A phenylalanine on a helix of the target, a VapC family toxin from a Prevotellaceae type II toxin-antitoxin system, lay among several side chains of the starting antibody Fv.

Target sequence: MNYLLDTNICVYFMRGKRNVAAKISEIGQEHFFISEMTLGELLYGAQCSDRPSENIRAVHVFCQYVTILPMANIWNEFAVQKAFLRKKGQLIEDADIIIGTTAIINNMVMVTENVKHIGRLNGIVVVNWMEK

Starting Fv: VH: QVQLQESGPGLVKPSETLSLTCTVSGFSMFYQYWHWVRQAPGKGLEWLGVISFLGYTEYNTPFTSRLTISVDTSKNQFSLKLSSVTAADTAVYYCARQAESYLDHWGQGTLVTVSS VL: EIVLTQSPDFQSVTPKEKVTITCRASQSIGTDLHWYQQKPDQSPKLLIKHASTLVSGIPSRFSGSGSGTDFTLTINSLEAEDAATYYCQQFANDEWTFGQGTKLEIK

Structure prediction before any mutation:
Amino acid sequence: MNYLLDTNICVYFMRGKRNVAAKISEIGQEHFFISEMTLGELLYGAQCSDRPSENIRAVHVFCQYVTILPMANIWNEFAVQKAFLRKKGQLIEDADIIIGTTAIINNMVMVTENVKHIGRLNGIVVVNWMEK
Amino acid sequence: QVQLQESGPGLVKPSETLSLTCTVSGFSMFYQYWHWVRQAPGKGLEWLGVISFLGYTEYNTPFTSRLTISVDTSKNQFSLKLSSVTAADTAVYYCARQAESYLDHWGQGTLVTVSS
Amino acid sequence: EIVLTQSPDFQSVTPKEKVTITCRASQSIGTDLHWYQQKPDQSPKLLIKHASTLVSGIPSRFSGSGSGTDFTLTINSLEAEDAATYYCQQFANDEWTFGQGTKLEIK
């Protein structure tokens, strides 16, 4: 089972929250992926932090524990998904469509807390590790 | 079993840098989060900061300008540097391992005295 | 910032009696509160996690309860070896905080 991590899950992993590290260690790091969009968001968050140099370095180390998936091959499916959502009056943010589309075209389960909004994508499979 | 041991000078002069190392044994540092906590004589526990195995750090707000925590997973060590110390920094310093949202393993602590 | 306030700061207690220590959080933290025991000249030791889950190896005379803002540590039938300082701790809102401690003495 391969998993695409949404950006907030990666933040939890880096900060030691919500027991995410234990789940990744248990399943095995070879099964975890992120979008290039998530990499960009993590680097932005590091630039905004109190210790940008330390936290940028930490993001690069984190990238050794996941596989980064390219965005170059998602744009046809992104357009299909966005048009689908628009026709239904259920648009979500473009970043979420990009990340969710990456999960769909790669046949991955997306790990997210935002099940309601991400779940609107056609053909997506989601899991929320934070539910009790 | 997981064991943590603090090491470093027990006496530091005012205005200098307090430097401590925690050596972890019996357990891998990977996927773990490593804390420093201190306790001034007769006082309560004070959280200083955390470093992840990835090198991501967070610091307690009063220490943000003076505190640096670093990790070397190849040596099973993480360290603390606290700059510009005063007598108020005299304390027992503990290293600890995080599990979930609590600290399940602690070092024995090392007293650091800041004195001329 | 979440502040944890313990009560009492200090208590002199008689062996075999029931002892109750409280911890109040300045805002709701669900059940994400943990209790530690620190005997004189020793490191803290985790007693109770997630408000009420007793850690393996800790005597059953220790128990915890509460949720939200009000939490209680109870020692049923106190033993002399329970003379220590007790701390509550939380990490619900991105910051690690400890209560100020409750010191128990036997007498």

All structures and effects on binding were computed with a model rather than measured. Numbering is sequential along each chain; antibody residues are marked heavy or light, and all others are the target's.

That phenylalanine, Phe13, formed a hydrophobic patch with Met14, Val61, Phe62 and Tyr65, against which lay heavy Tyr31, heavy Phe53 and heavy Leu54. Around it the surface was more polar: Arg15 paired with heavy Glu58, Lys17 met CDR-L3, and Arg51 and Glu54 faced the far end of CDR-H2. This Fv was the first template, the best design so far on which each variant was built.

The first variant, heavy p.Leu54Trp in CDR-H2, was predicted to be damaging. The leucine had packed against Phe13, Met14, Val61, Phe62 and Tyr65, whereas the indole reached Ala58 and left both phenylalanines. Heavy Glu100 picked up Asn19, but heavy Tyr33, heavy Tyr56 and heavy Thr57 each lost an interaction, suggesting that the larger ring unsettled its neighbours.

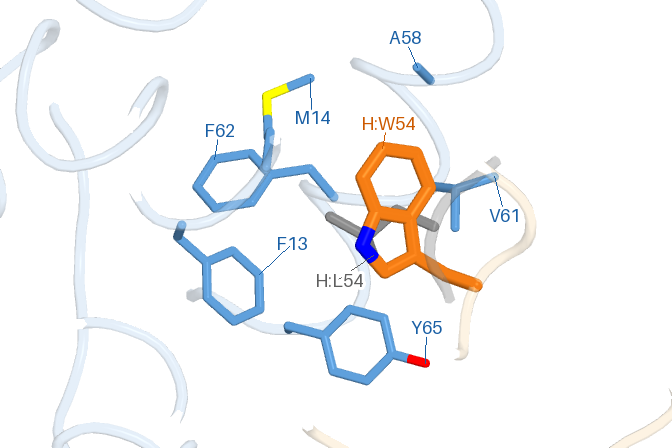
Heavy p.Leu54Trp is shown with the old side chain in gray, the new in orange, and target Phe13, Met14, Ala58, Val61, Phe62 and Tyr65 in blue. Each close-up shows one of several predicted models, with close polar atoms joined by dashes; the text follows the consensus of the predictions, so the two can differ.

At the same position, heavy p.Leu54Tyr was predicted to be severely damaging. The variant could not be placed reliably on the target, so there were no new contacts to read. A rigid ring ending in a hydroxyl may fit poorly into the nonpolar space that leucine had filled.

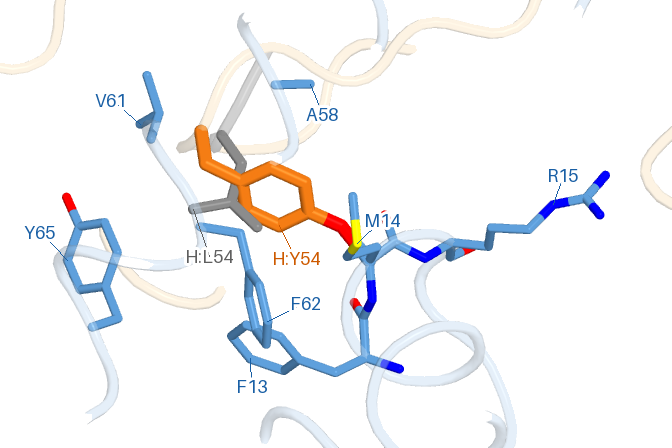
Heavy p.Leu54Tyr is shown among target Phe13, Met14, Arg15, Ala58, Val61, Phe62 and Tyr65.

In CDR-H1, heavy p.Tyr33Trp came out as damaging in the prediction. The tyrosine had hydrogen-bonded to the Phe13 backbone while resting on Arg15, Gly16 and Ala21. Tryptophan kept that packing, added Met14 and moved the hydrogen bond to the Met14 backbone. Perhaps the original bond geometry mattered more than the added surface.

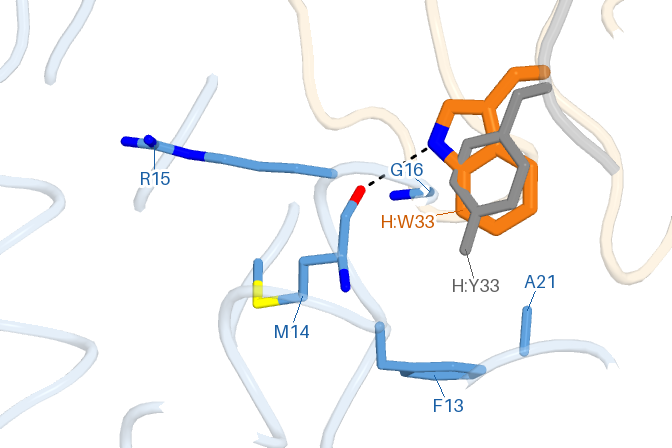
Heavy p.Tyr33Trp appears beside target Phe13, Met14, Arg15, Gly16 and Ala21.

A damaging effect was predicted for heavy p.Tyr56Val in CDR-H2. The tyrosine had lain across Met14, Arg15 and Asn55 and hydrogen-bonded to Arg15; valine only grazed Met14, Arg15 and Ala58, probably because it was too short to cover this surface. The backbone bond from framework residue heavy Leu67 to Arg51 also disappeared.

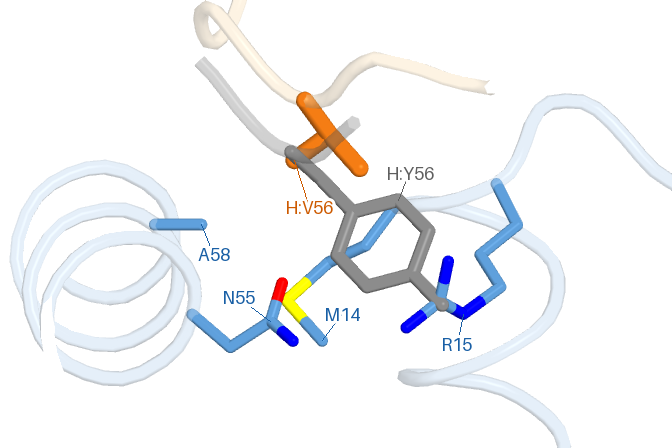
Heavy p.Tyr56Val is drawn with target Met14, Arg15, Asn55 and Ala58.

The CDR-L3 mutation light p.Asn93Gly was predicted to be advantageous. The asparagine had made no lasting contact with the target, but glycine formed a backbone hydrogen bond to Lys17. Its conformational freedom plausibly let the loop turn its main chain toward the lysine. Although heavy Tyr56 lost its hydrogen bond to Arg15, this variant became the template.

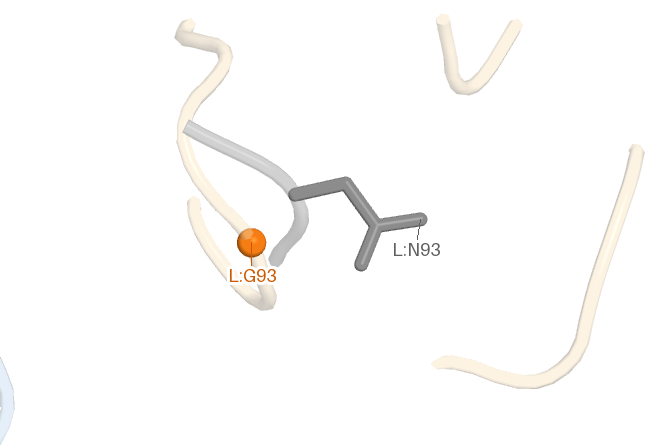
Light p.Asn93Gly is shown with no target residue near enough to draw.

Back in CDR-H2, the prediction for heavy p.Thr57Ala was advantageous, and the mutation was carried forward. Threonine had hydrogen-bonded to Glu54, while alanine merely brushed Asn55. These contacts do not explain the gain, though a surface hydrogen bond competes with water and can be worth little.

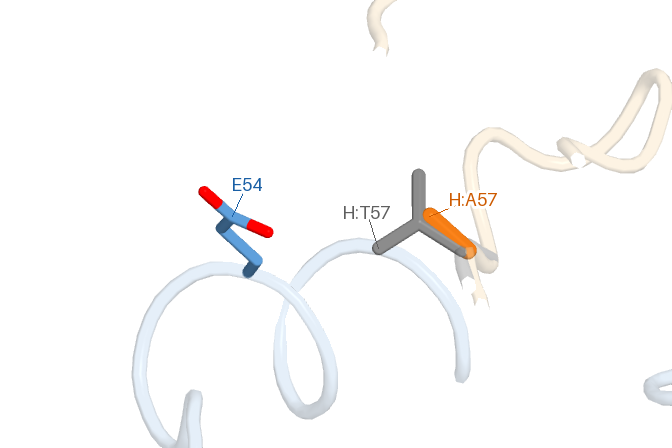
Heavy p.Thr57Ala appears with target Glu54.

Heavy p.Tyr31Leu, in CDR-H1, was predicted to be damaging. Leucine preserved the packing on Phe13 and Ser25 but gave up the tyrosine's contact with Tyr65 and its hydrogen bond to Gln29. New packing of heavy Phe30 on Tyr65 and heavy Glu100 on Asn19 apparently could not replace the ring's reach and polar tip.

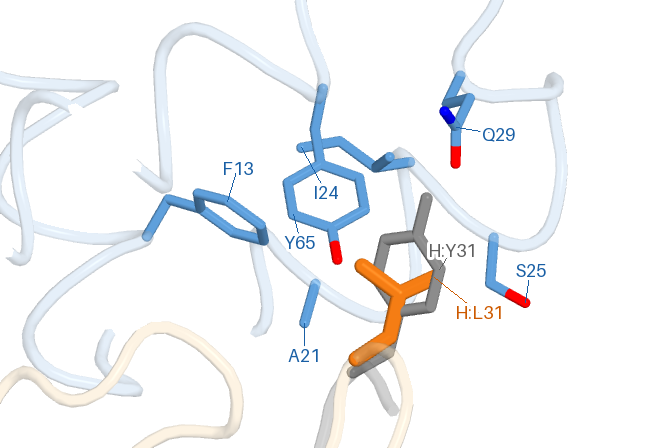
Heavy p.Tyr31Leu is shown against target Phe13, Ala21, Ile24, Ser25, Gln29 and Tyr65.

With heavy p.Tyr59Arg in CDR-H2, predicted binding hardly moved: the mutation was tolerated but not retained. The tyrosine had packed on Arg51 and hydrogen-bonded to it. Arginine kept the packing and formed a salt bridge with Asp50, yet brought its positive charge close to Arg51. Gains and costs may have roughly cancelled.

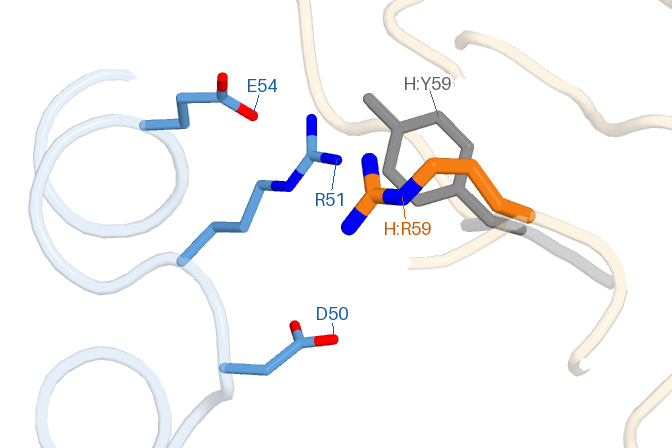
Heavy p.Tyr59Arg is drawn beside target Asp50, Arg51 and Glu54.

Together, heavy p.Ser52Arg and heavy p.Ala57Lys were predicted to be severely damaging. The small CDR-H2 residues they replaced had only skimmed Met14 and Asn55, respectively, and the variant yielded no trustworthy binding geometry. Long cationic side chains might crowd this region or be repelled by the target's arginines, but neither mutation could be blamed individually.

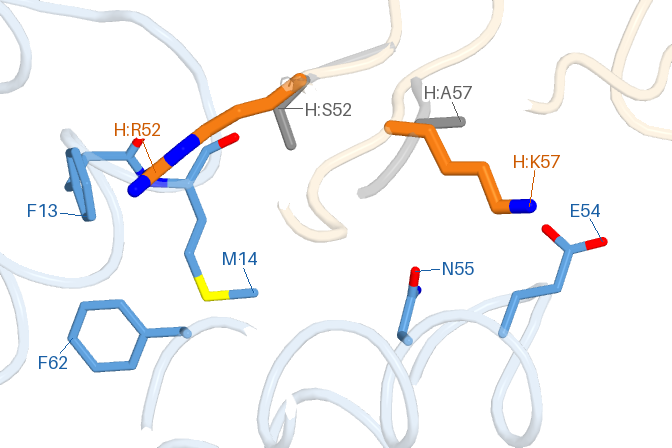
Heavy p.Ser52Arg and heavy p.Ala57Lys are laid onto the template's pose, with target Phe13, Met14, Glu54, Asn55 and Phe62.

Pairing heavy p.Phe30Ile in CDR-H1 with light p.Phe91Gly in CDR-L3 was predicted to be advantageous, and both entered the template. Heavy Ile30 packed against Tyr65, which the phenylalanine had scarcely reached, while light Gly91 gave up most of the old ring's contact with Lys17. Heavy Tyr31 gained Ile24, and light Asp94 lost a backbone hydrogen bond to Arg15. Better seating of CDR-H1 is one reading, but the two mutations were never separated.

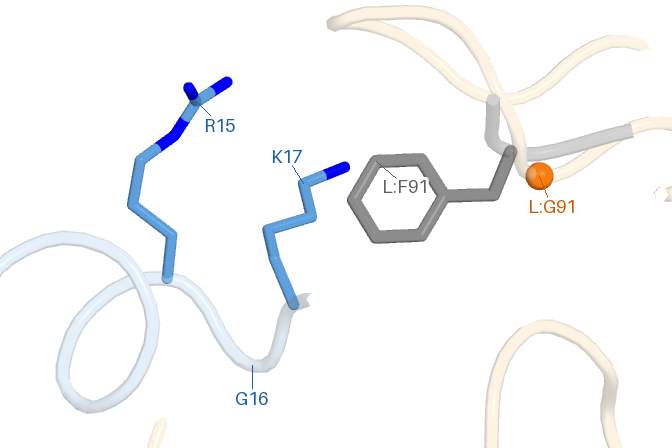
Light p.Phe91Gly is shown near target Arg15, Gly16 and Lys17.

For heavy p.Phe53Leu in CDR-H2, the predicted effect was severely damaging. The phenyl ring had spanned Phe13 and Tyr65; leucine held only Tyr65, and heavy Tyr31 lost its own contact with that residue. The ring probably organized an aromatic cluster that a smaller aliphatic group could not sustain.

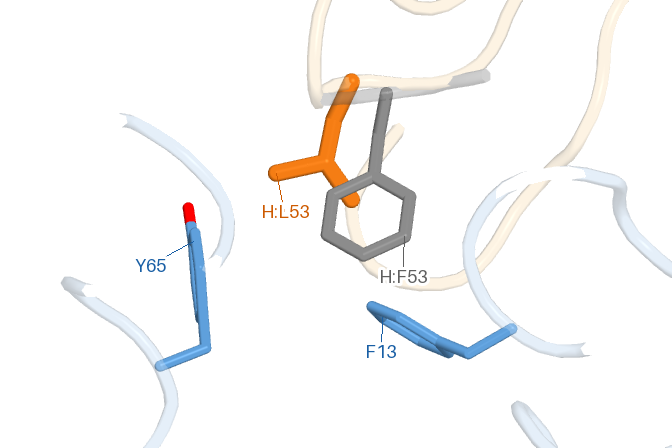
Heavy p.Phe53Leu appears with target Phe13 and Tyr65.

Heavy p.Leu54Ile was predicted to be tolerated, with essentially no change, so the template kept leucine. Isoleucine lost Phe13 but still packed on Met14, Val61, Phe62 and Tyr65. Set beside the aromatic replacements, this suggested that compact aliphatic bulk mattered more here than touching Phe13.

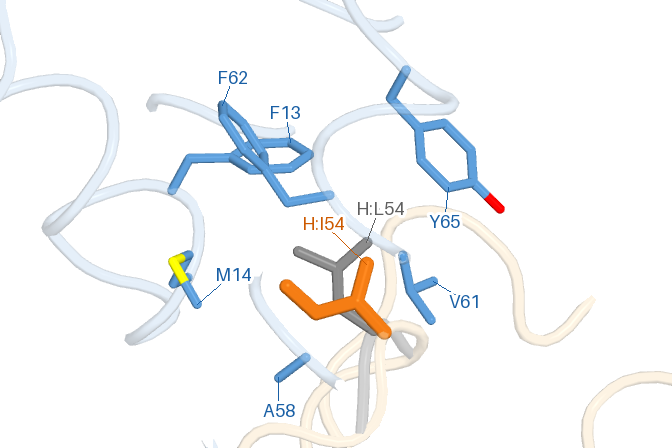
Heavy p.Leu54Ile is drawn among target Phe13, Met14, Ala58, Val61, Phe62 and Tyr65.

A severely damaging outcome was predicted when heavy p.Ile30Leu was combined with heavy p.Phe53Tyr. Both original residues had packed on Tyr65; now heavy Leu30 made no consistent contact and heavy Tyr53 retained only Phe13. Heavy Tyr31 also left Tyr65, and heavy Leu54 left Met14. Uncovering Tyr65 was a likely cause, although each mutation's share remained unresolved.

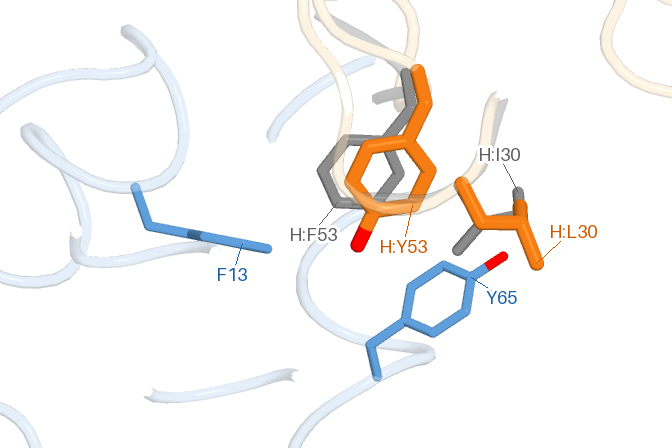
Heavy p.Phe53Tyr and heavy p.Ile30Leu are shown with target Phe13 and Tyr65.

The combination of heavy p.Leu54Trp and light p.Asp94Tyr was predicted to be severely damaging. This time the indole kept both phenylalanines and traded Tyr65 for Ala58. In CDR-L3, tyrosine replaced the aspartate's salt bridge to Arg15 with packing on Arg15 and Lys17. Heavy Glu58 stopped packing on Arg15, while light Gly91 gained a backbone bond to Lys17. The tryptophan had been unfavorable alone in an earlier template, and losing the charge pair may have added to that cost.

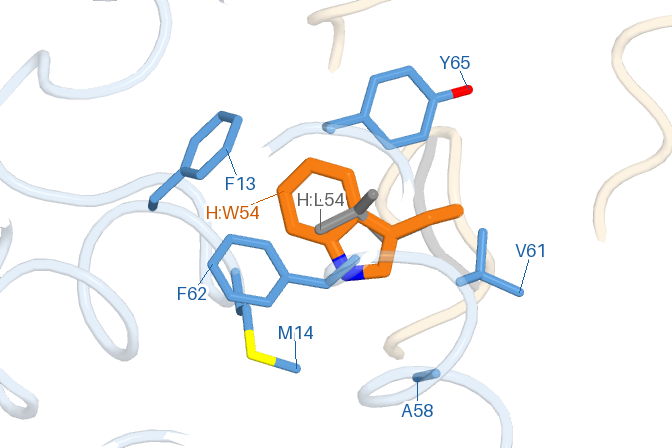
Heavy p.Leu54Trp appears among target Phe13, Met14, Ala58, Val61, Phe62 and Tyr65.

The best design overall carried heavy p.Phe30Ile, heavy p.Thr57Ala, light p.Phe91Gly and light p.Asn93Gly. It ranked far above the start in predicted binding, with a confidently modelled interface.

Final Fv: VH: QVQLQESGPGLVKPSETLSLTCTVSGFSMIYQYWHWVRQAPGKGLEWLGVISFLGYAEYNTPFTSRLTISVDTSKNQFSLKLSSVTAADTAVYYCARQAESYLDHWGQGTLVTVSS VL: EIVLTQSPDFQSVTPKEKVTITCRASQSIGTDLHWYQQKPDQSPKLLIKHASTLVSGIPSRFSGSGSGTDFTLTINSLEAEDAATYYCQQGAGDEWTFGQGTKLEIK

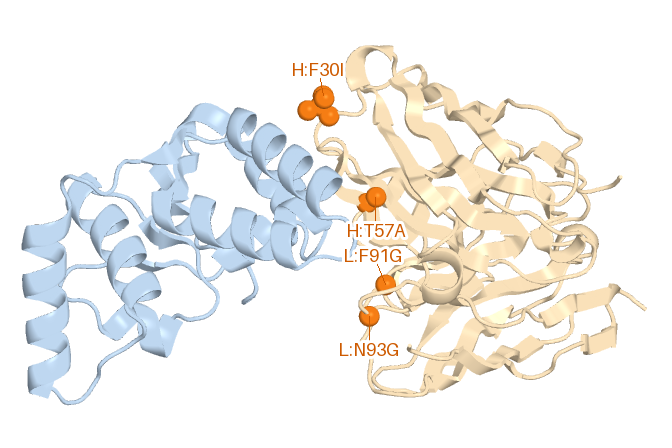
The whole final complex is shown with the target in pale blue, the Fv in pale orange and the side chains that differ from the start as orange spheres.

Against this target, the predictions favored close coverage of the patch around Phe13 and Tyr65: phenylalanine at heavy 53, leucine or isoleucine at heavy 54, and tyrosine at heavy 31 reaching to Gln29. Tyrosines at heavy 33 and heavy 56 suited the neighbouring surface, while heavy Glu58 and light Asp94 met Arg15 with complementary charge. At the margins, the predictions preferred alanine at heavy 57, glycine at light 93, and heavy Ile30 together with light Gly91, and accepted tyrosine or arginine at heavy 59. They argued against large aromatics at heavy 54, tryptophan at heavy 33, smaller aliphatic replacements for the rings at heavy 31, 53 and 56, and a pair of long basic side chains at heavy 52 and 57.